# Side-chain replacements in a minibinder against a putative bacterial zinc protease

The target was a bacterial protein annotated as containing a putative ATP-dependent zinc protease domain, and the sequence studied may represent a single domain.

Target sequence: MTPRRRQTPLVVGWREWVMLDGLDCDVPIKAKVDTGASTSALHAPGMKRFERDGQEWASFWLRPRQRTTLDSRRIEVPVIGQRRVRSSNGRSELRPVIKSTITVGDRKWAIELTLTRRDKMQFRMLLGRKALRGQTIVDVSCSHAAGLPYVIGPEPPPNADTPETL

The binder was a 70-residue minibinder with the starting sequence: HFFFFKFSKGKSRRETLIMLIEQLIEFLESRGFSPEKARRIVRQLQEYAERNDNLEEIYDEAVLLVFKAQ

In silico complex, binder last:
């Protein structure tokens, strides 16, 4: 076996456009890069948890726009675990965890997302260190350094592969 | 590239909006959008900008319009 080569790190700014490919959402969401958090977070208002065929699921409203409910959609996804997270006020919360493939710029990979409801969140989505590690280098001086997610022309190239996952 | 739009110091809101629209047109052409679809996207953005003075929100709307039009 030949040794695998690591990809050049993607340069990201302190906020980026993210496609949530695993959540069947056809518009990007603006995410803040949060190096102070180990796991990523997604605002999930109206969350309900239920069981289907022995698997726990969550449903919630995915809201891609920062200040309106336009383009919101109802999402159902498997819950793959739970994570205890301490908020800035010192309280701890047990959050469900989901998995999603995301696209940032021309790079696609799988991340874990904790689901939470925070009425005063400035960003719908945060990218934590687990999502950033091994994939990115953060340039705190700029926004949207990775550009738009892989996009778009009238005839996109065939895409048989996803980015390598660890 | 459209995603590298930076709001320049010393430019008026009007000048900045013109630059954003020019970059949007260039981006759409580079990605193979038909002229008809590109004109529709630009018109929608201009209409949004008439109702919204915030350049950052106008930029965000431009991004969303591109994705919704594909």
């Amino acid at each position: 076996m030949t040794p695998r080569r690591r990809q050049t790190p993607l340069v990201v700014g302190w906020r980026e456009w993210v496609m949530l490919d695993g959540l069947d959402c056809d518009v990007p969401i603006k995410a803040k890069v949060d190096t102070g958090a180990s796991t990523s977070a997604l605002h999930a208002p109206g969350m309900k948890r239920f069981e289907r065929d022995g698997q726990e699921w969550a449903s919630f409203w995915l809201r891609p726009r920062q200040r309106t409910t336009l383009d919101s959609r109802r999402i159902e996804v498997p819950v793959i675990g739970q994570r205890r997270v301490r908020s800035s006020n010192g309280r701890s919360e047990l959050r469900p965890v989901i998995k999603s493939t995301i696209t940032v710029g021309d790079r696609k990979w799988a991340i874990e997302l904790t689901l939470t409801r925070r009425d005063k969140m400035q960003f719908r989505m945060l990218l934590g260190r687990k999502a950033l590690r091994g994939q990115t280098i953060v340039d705190v001086s700029c926004s949207h350094a990775a550009g738009l997610p892989y996009v778009i022309g009238p005839e996109p190239p065939p895409n048989a592969d996803t980015p390598e996952t660890l | 590239h459209f995603f590298f739009f930076k709001f320049s110091k010393g430019k008026s809101r009007r000048e900045t909006l013109i630059m954003l629209i020019e970059q949007l047109i260039e981006f759409l052409e580079s990605r193979g959008f038909s002229p008809e679809k590109a004109r529709r996207i630009v018109r929608q953005l201009q209409e949004y900008a008439e109702r919204n003075d915030n350049l950052e929100e106008i930029y965000d709307e431009a991004v969303l319009l591109v994705f919704k039009a594909q």

The site on the target combined strand residues (Arg15, Trp17, Met19 and Lys30) with loops around Pro28, Arg65 and Leu148. The binder faced it mainly through helix 3, with further contacts from helix 1 and its loops. All structures and effects on binding described here were computed, and none was measured. Each variant was built on, and compared with, the best design so far, termed the reference.

(1) On this prediction, F67Y made binding stronger, and the variant became the reference. In binder helix 3, Phe67 had lain against target Met19, Val27, Pro28, Leu148, Pro149 and Val151. Tyrosine kept Pro28 and Leu148, reached Ile152 and formed a hydrogen bond to the backbone of Pro149. The gain plausibly came from anchoring an aromatic ring to a polar group within an otherwise nonpolar patch.

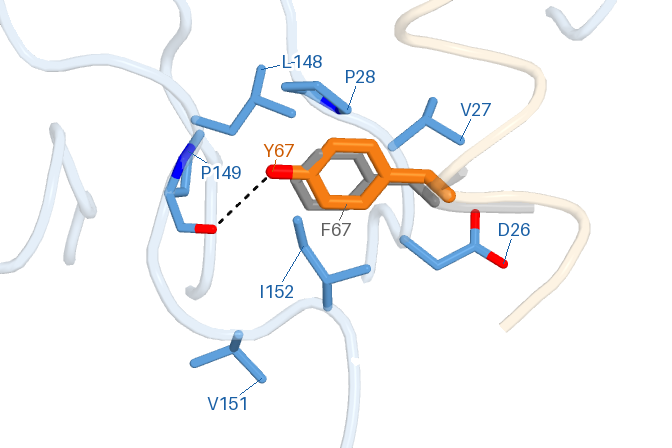
F67Y near target Pro28, Leu148, Pro149 and Ile152, with the old side chain gray, the new one orange and target residues blue. These views use one predicted model apiece and draw its polar contacts as dashes; only those that persist from model to model count as bonds in the text.

(2) Binding after V63A and L64K was predicted to be greatly reduced, and the reference was kept. In helix 3, Val63 had rested on target Trp17 and Leu148, and Leu64 on target Val27 and Arg65. The variant could not be placed reliably. Alanine may have left a cavity, and lysine may have been repelled by Arg65, but their effects were not separated.

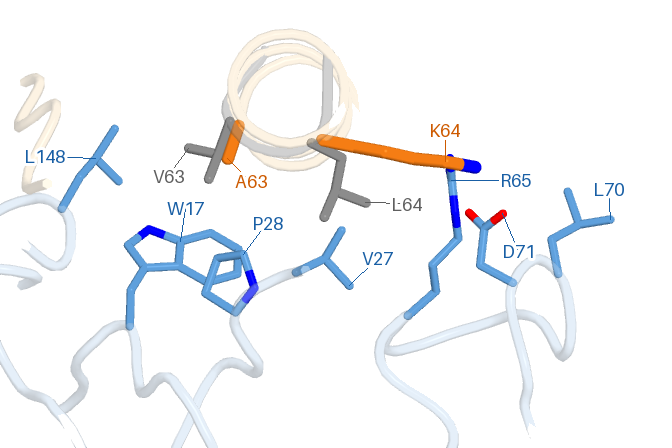
V63A and L64K with target Trp17, Val27, Arg65 and Leu148.

(3) The L28Q variant was predicted to bind about as tightly as the reference and was not retained. Neither leucine nor glutamine at this helix 1 position touched the target consistently, which probably explains the tolerance. Elsewhere, binder Glu56 gained a salt bridge to target Lys30, while binder Val66 left target Ile152.

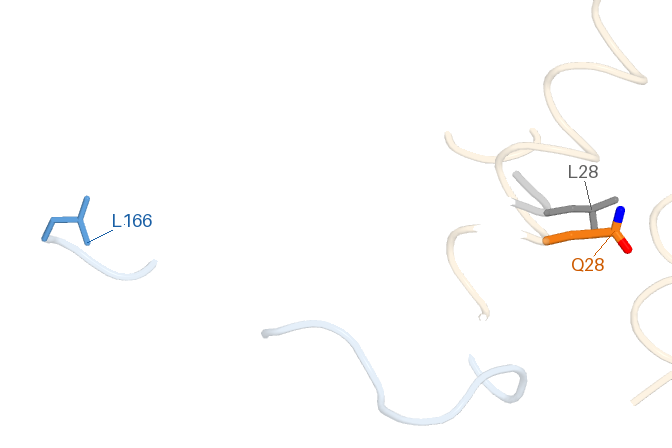
L28Q with target Leu166.

(4) The computed effect of Y59A was to weaken engagement of the target, so the reference stood. Tyr59, in helix 3, had hydrogen-bonded to target Trp17 and lain against both Trp17 and His144, whereas alanine made no lasting contact. New contacts elsewhere, including binder Phe33 with target Pro154, apparently did not make up for removing the side chain.

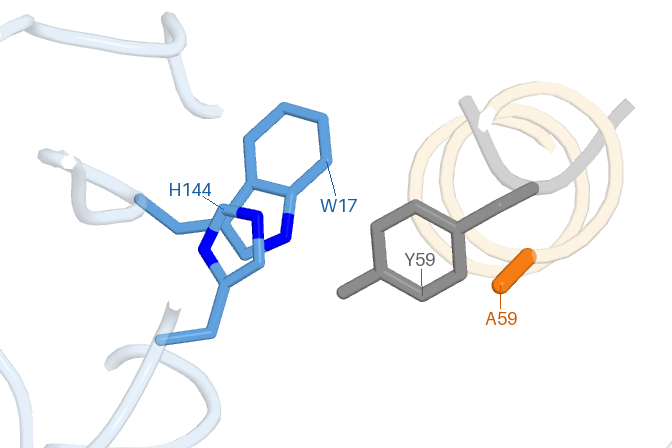
Y59A with target Trp17 and His144.

(5) Once Y67F and K68R were made, the binder was expected to grip more loosely, and both were discarded. In helix 3, Arg68 kept the salt bridge that lysine had made to target Asp71. Phe67 still occupied the nonpolar patch but lacked the hydrogen bond to target Pro149, and binder Phe27, Val66 and Gln70 all lost contact with target Ile152. Read alongside the first variant, this suggested that the tyrosine hydroxyl mattered.

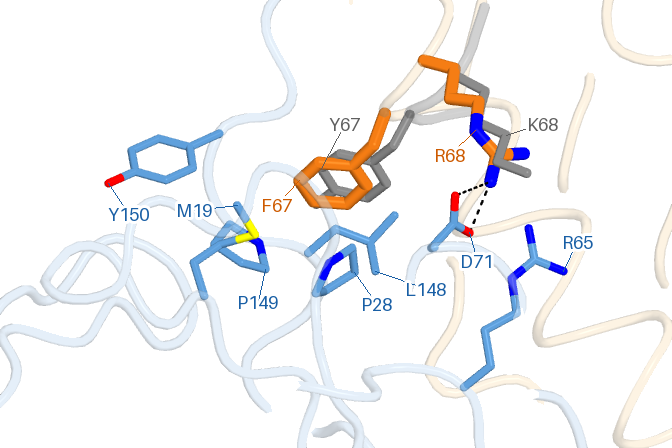
Y67F and K68R with target Pro28, Arg65, Asp71 and Pro149.

(6) In the model, R31K with Y59Q left binding about the same, and the reference was unchanged. In helix 1, Arg31 had grazed target Tyr150, and lysine instead brushed Val151 through Pro154. Gln59 lost the contacts with target Trp17 and His144, as alanine had, yet without a net penalty. Lys31 or a new salt bridge from binder Glu56 to target Lys30 may have compensated, but the contacts did not settle the matter.

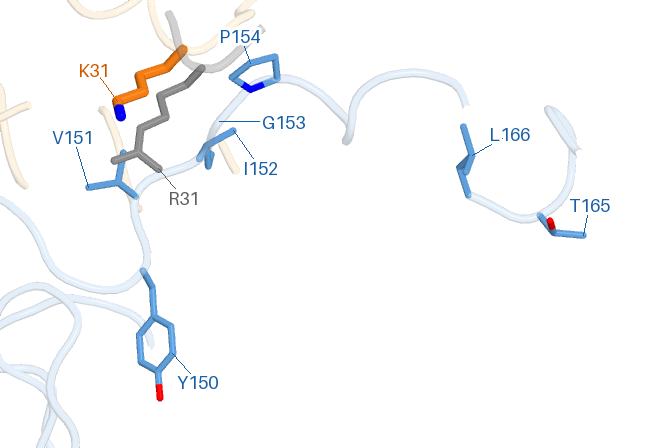
R31K with target Tyr150 through Pro154.

(7) Binding after E57D and K68Y fell sharply in the prediction, and the pair was rejected. These helix 3 positions had formed salt bridges, Glu57 with target Arg67 and Lys68 with target Asp71. Aspartate shortened the first side chain, while tyrosine replaced the charge of the second with a bulky ring. No dependable binding mode emerged, and neither replacement could be blamed individually.

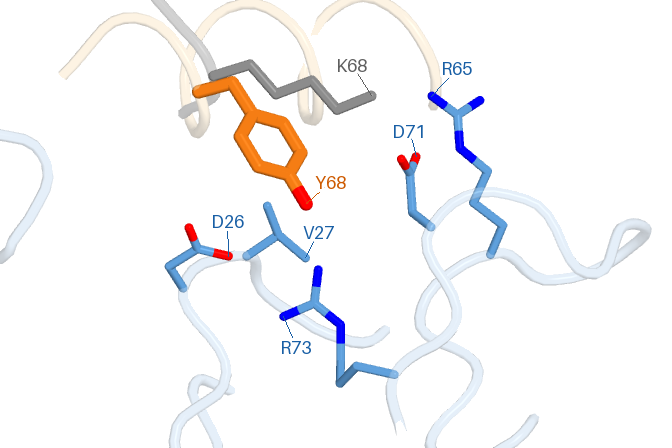
K68Y with target Val27, Arg65 and Asp71.

(8) The variant carrying F4K and E56K was predicted to bind far less tightly and was set aside. Phe4, in the binder's N-terminal loop, had lain on target His144 and Ala145, and Glu56, in helix 3, had paired with target Arg15. The position of the variant was uncertain. Either the lost aromatic contact or a positive charge facing Arg15 could have been responsible.

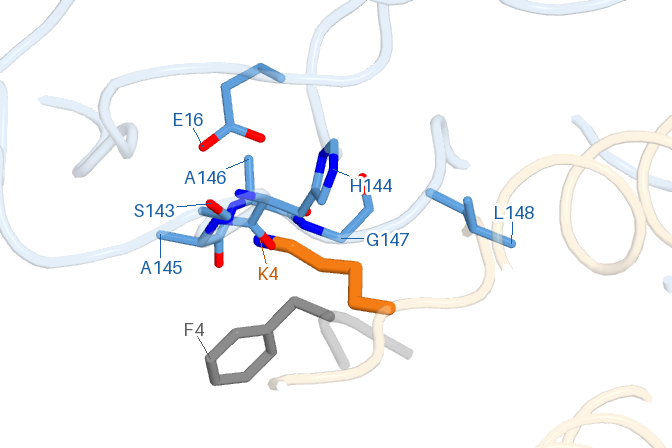
F4K with target His144, Ala145 and Ala146.

(9) The modelled effect of F33S on target engagement was negligible, and the reference was kept. Phe33, in the loop after helix 1, had only skimmed target Ile152. Serine made no persistent contact, while binder Tyr67 gained one with target Val151. The ring at position 33 therefore seemed dispensable.

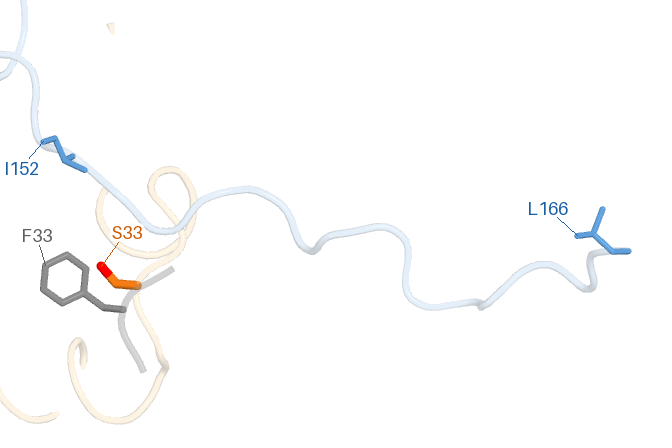
F33S with target Ile152 and Leu166.

(10) Once D60W was made, the predicted grip was much looser, and the replacement was dropped. Asp60, in helix 3, had sat against target Trp17 and formed a salt bridge with Lys30. With tryptophan, no credible arrangement of the complex was found. The large indole could not supply the charge pairing and was probably too bulky for the space.

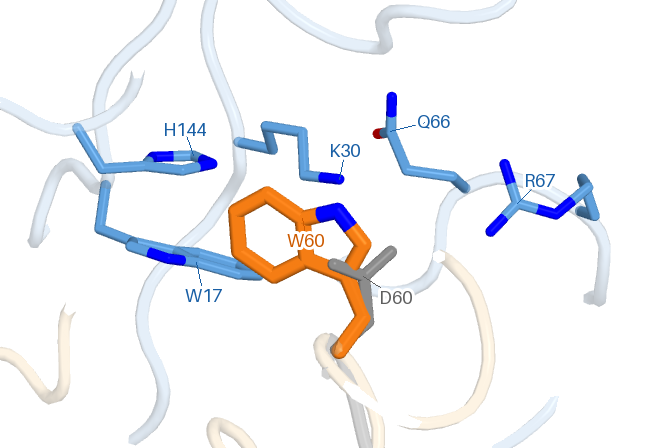
D60W with target Trp17 and Lys30.

(11) According to the prediction, D60S made binding weaker, and Asp60 was retained. Serine still touched target Trp17 but offered Lys30 a hydrogen bond in place of the salt bridge. The penalty was milder than with tryptophan, suggesting that a small polar side chain preserved the fit while the carboxylate added strength.

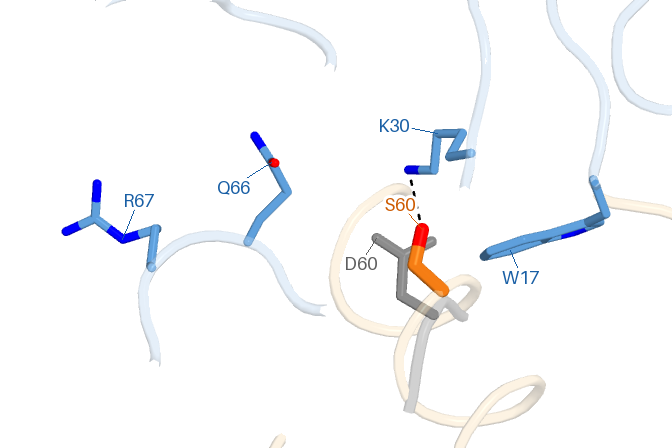
D60S with target Trp17 and Lys30.

(12) Predicted binding after K68R was essentially unchanged, so lysine stayed. Both side chains lay near the like charge of target Arg65. Arginine lacked the salt bridge to target Asp71 here, although binder Glu56 gained one with target Lys30. This neutral result pointed to Y67F as the likely cause of the loss in variant 5.

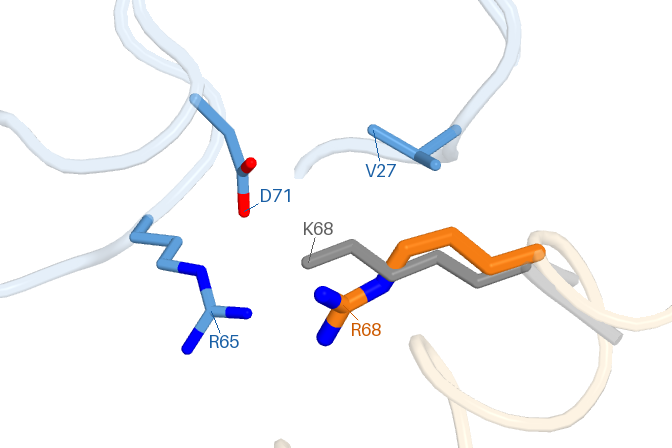
K68R with target Val27, Arg65 and Asp71.

(13) The variant combining G32N and D60W was expected to bind far more weakly and was not kept. Binder Gly32, in the loop after helix 1, had made no regular target contact, whereas Asp60 had engaged target Trp17 and Lys30. The complex again lacked a well-defined geometry. D60W alone had been enough to cause this, so little could be learned about G32N.

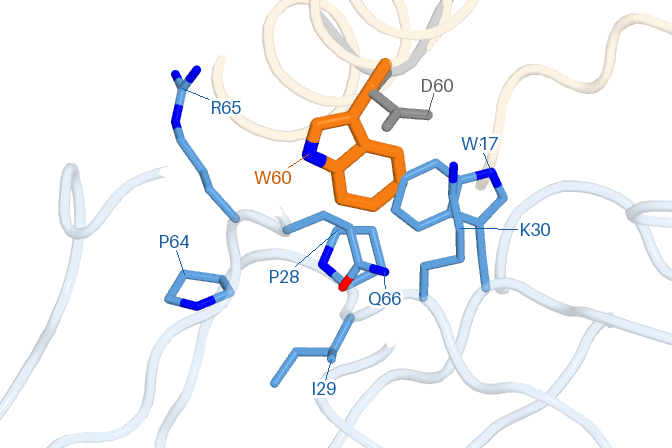
D60W with target Trp17, Pro28 and Lys30.

(14) The computed effect of F3Y with E56K was a large loss of engagement, and the reference remained. Phe3, in the N-terminal loop, had contacted target Leu148, and Glu56 had paired with target Arg15. The variant had no reliable placement. As F3Y added only a hydroxyl and E56K was shared with variant 8, the charge reversal was the likelier cause, although it was never tested alone.

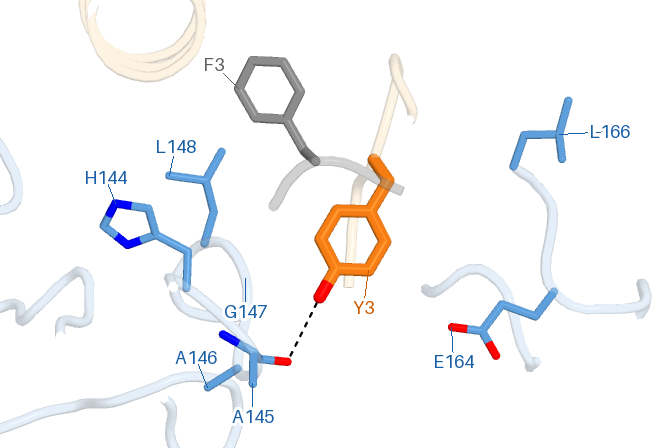
F3Y with target His144, Gly147 and Leu148.

(15) Once H1G and R31N were made, the binder was predicted to hold about as tightly as before, and neither was adopted. Its first residue stayed free of steady target contact, and Asn31 traded a glancing contact with target Tyr150 for similar ones with Val151 through Pro154. The binder shifted, losing contacts with target Ala145 and Ile152, which suggested some latitude at these edges of the site.

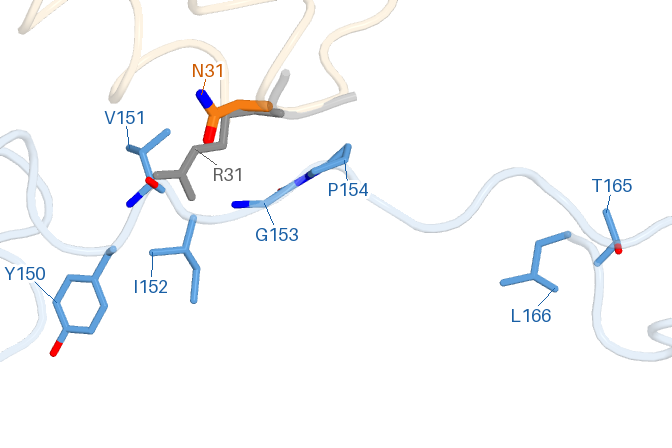
R31N with target Tyr150 through Pro154.

(16) On this prediction, R31K with L64F made binding stronger, and the variant became the reference. Where Arg31 had only grazed target Tyr150, Lys31 lay against Val151 and formed a backbone-to-backbone hydrogen bond with Gly153. Phe64 kept leucine's contacts with target Val27 and Arg65 and extended to Trp17 and Pro64. The larger ring plausibly filled this surface more completely, but neither replacement was tested alone, so the gain belonged to the pair.

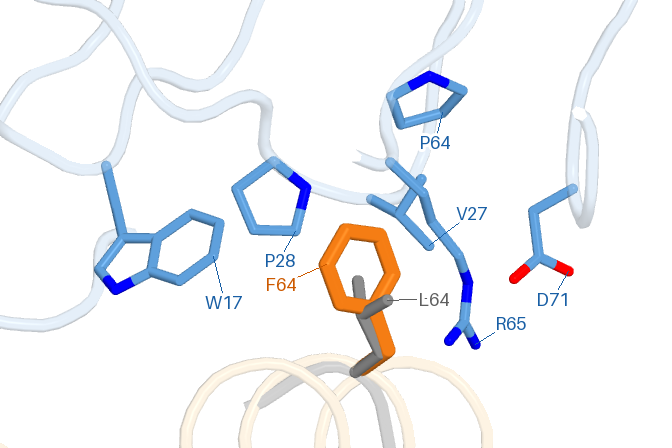
L64F with target Trp17, Val27, Pro64 and Arg65.

(17) Binding after E57R was computed to be about the same, and glutamate was kept. The replacement turned a salt bridge with target Arg67 into an encounter between like charges. The contacts did not explain the absence of a penalty, although flexible side chains can sometimes avoid one another. The result also made K68Y the more plausible source of the loss in variant 7.

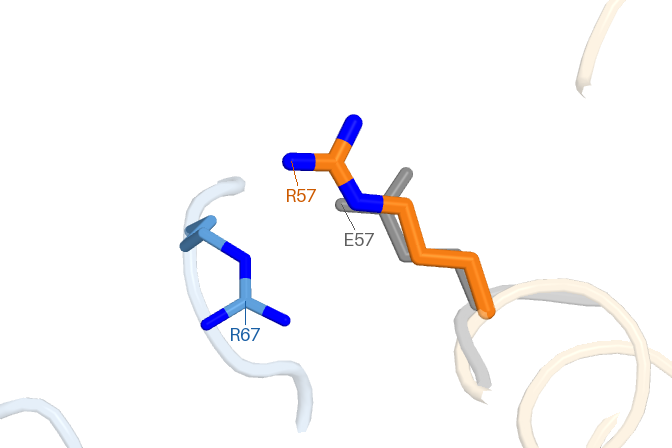
E57R with target Arg67.

The best design overall was variant 16, which carried R31K, L64F and F67Y and was predicted to bind far better than the starting design, with a confidently modelled interface.

Final sequence: HFFFFKFSKGKSRRETLIMLIEQLIEFLESKGFSPEKARRIVRQLQEYAERNDNLEEIYDEAVFLVYKAQ

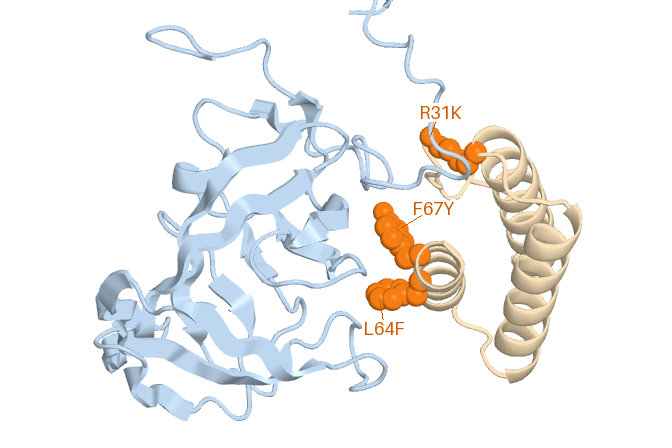
The whole final complex, with the target pale blue, the binder pale orange and the side chains that differ from the start as orange spheres.

The predictions favored a binder whose helix 3 presented a nonpolar face bordered by complementary charges. At binder position 67 they preferred tyrosine, which covered target Pro28 and Leu148 while hydrogen-bonding to the Pro149 backbone. Around target Trp17, the best design placed Val63, Phe64 and Tyr59, with Phe64 supported only in combination with Lys31. Tyr59 was preferable to alanine, although glutamine was tolerated alongside R31K. Position 60 called for a compact acidic side chain facing target Lys30. The predictions also supported keeping Glu56 opposite target Arg15 and a basic residue at position 68 near target Asp71, on less direct evidence.

The clearest changes to avoid were bulk or loss of charge at binder position 60 and removal of the Tyr67 hydroxyl. Paired replacements also argued against lysine at 56, tyrosine at 68, and alanine at 63 with lysine at 64. Binder positions 1, 28, 33 and 57 accepted substantially different side chains with little predicted effect on binding.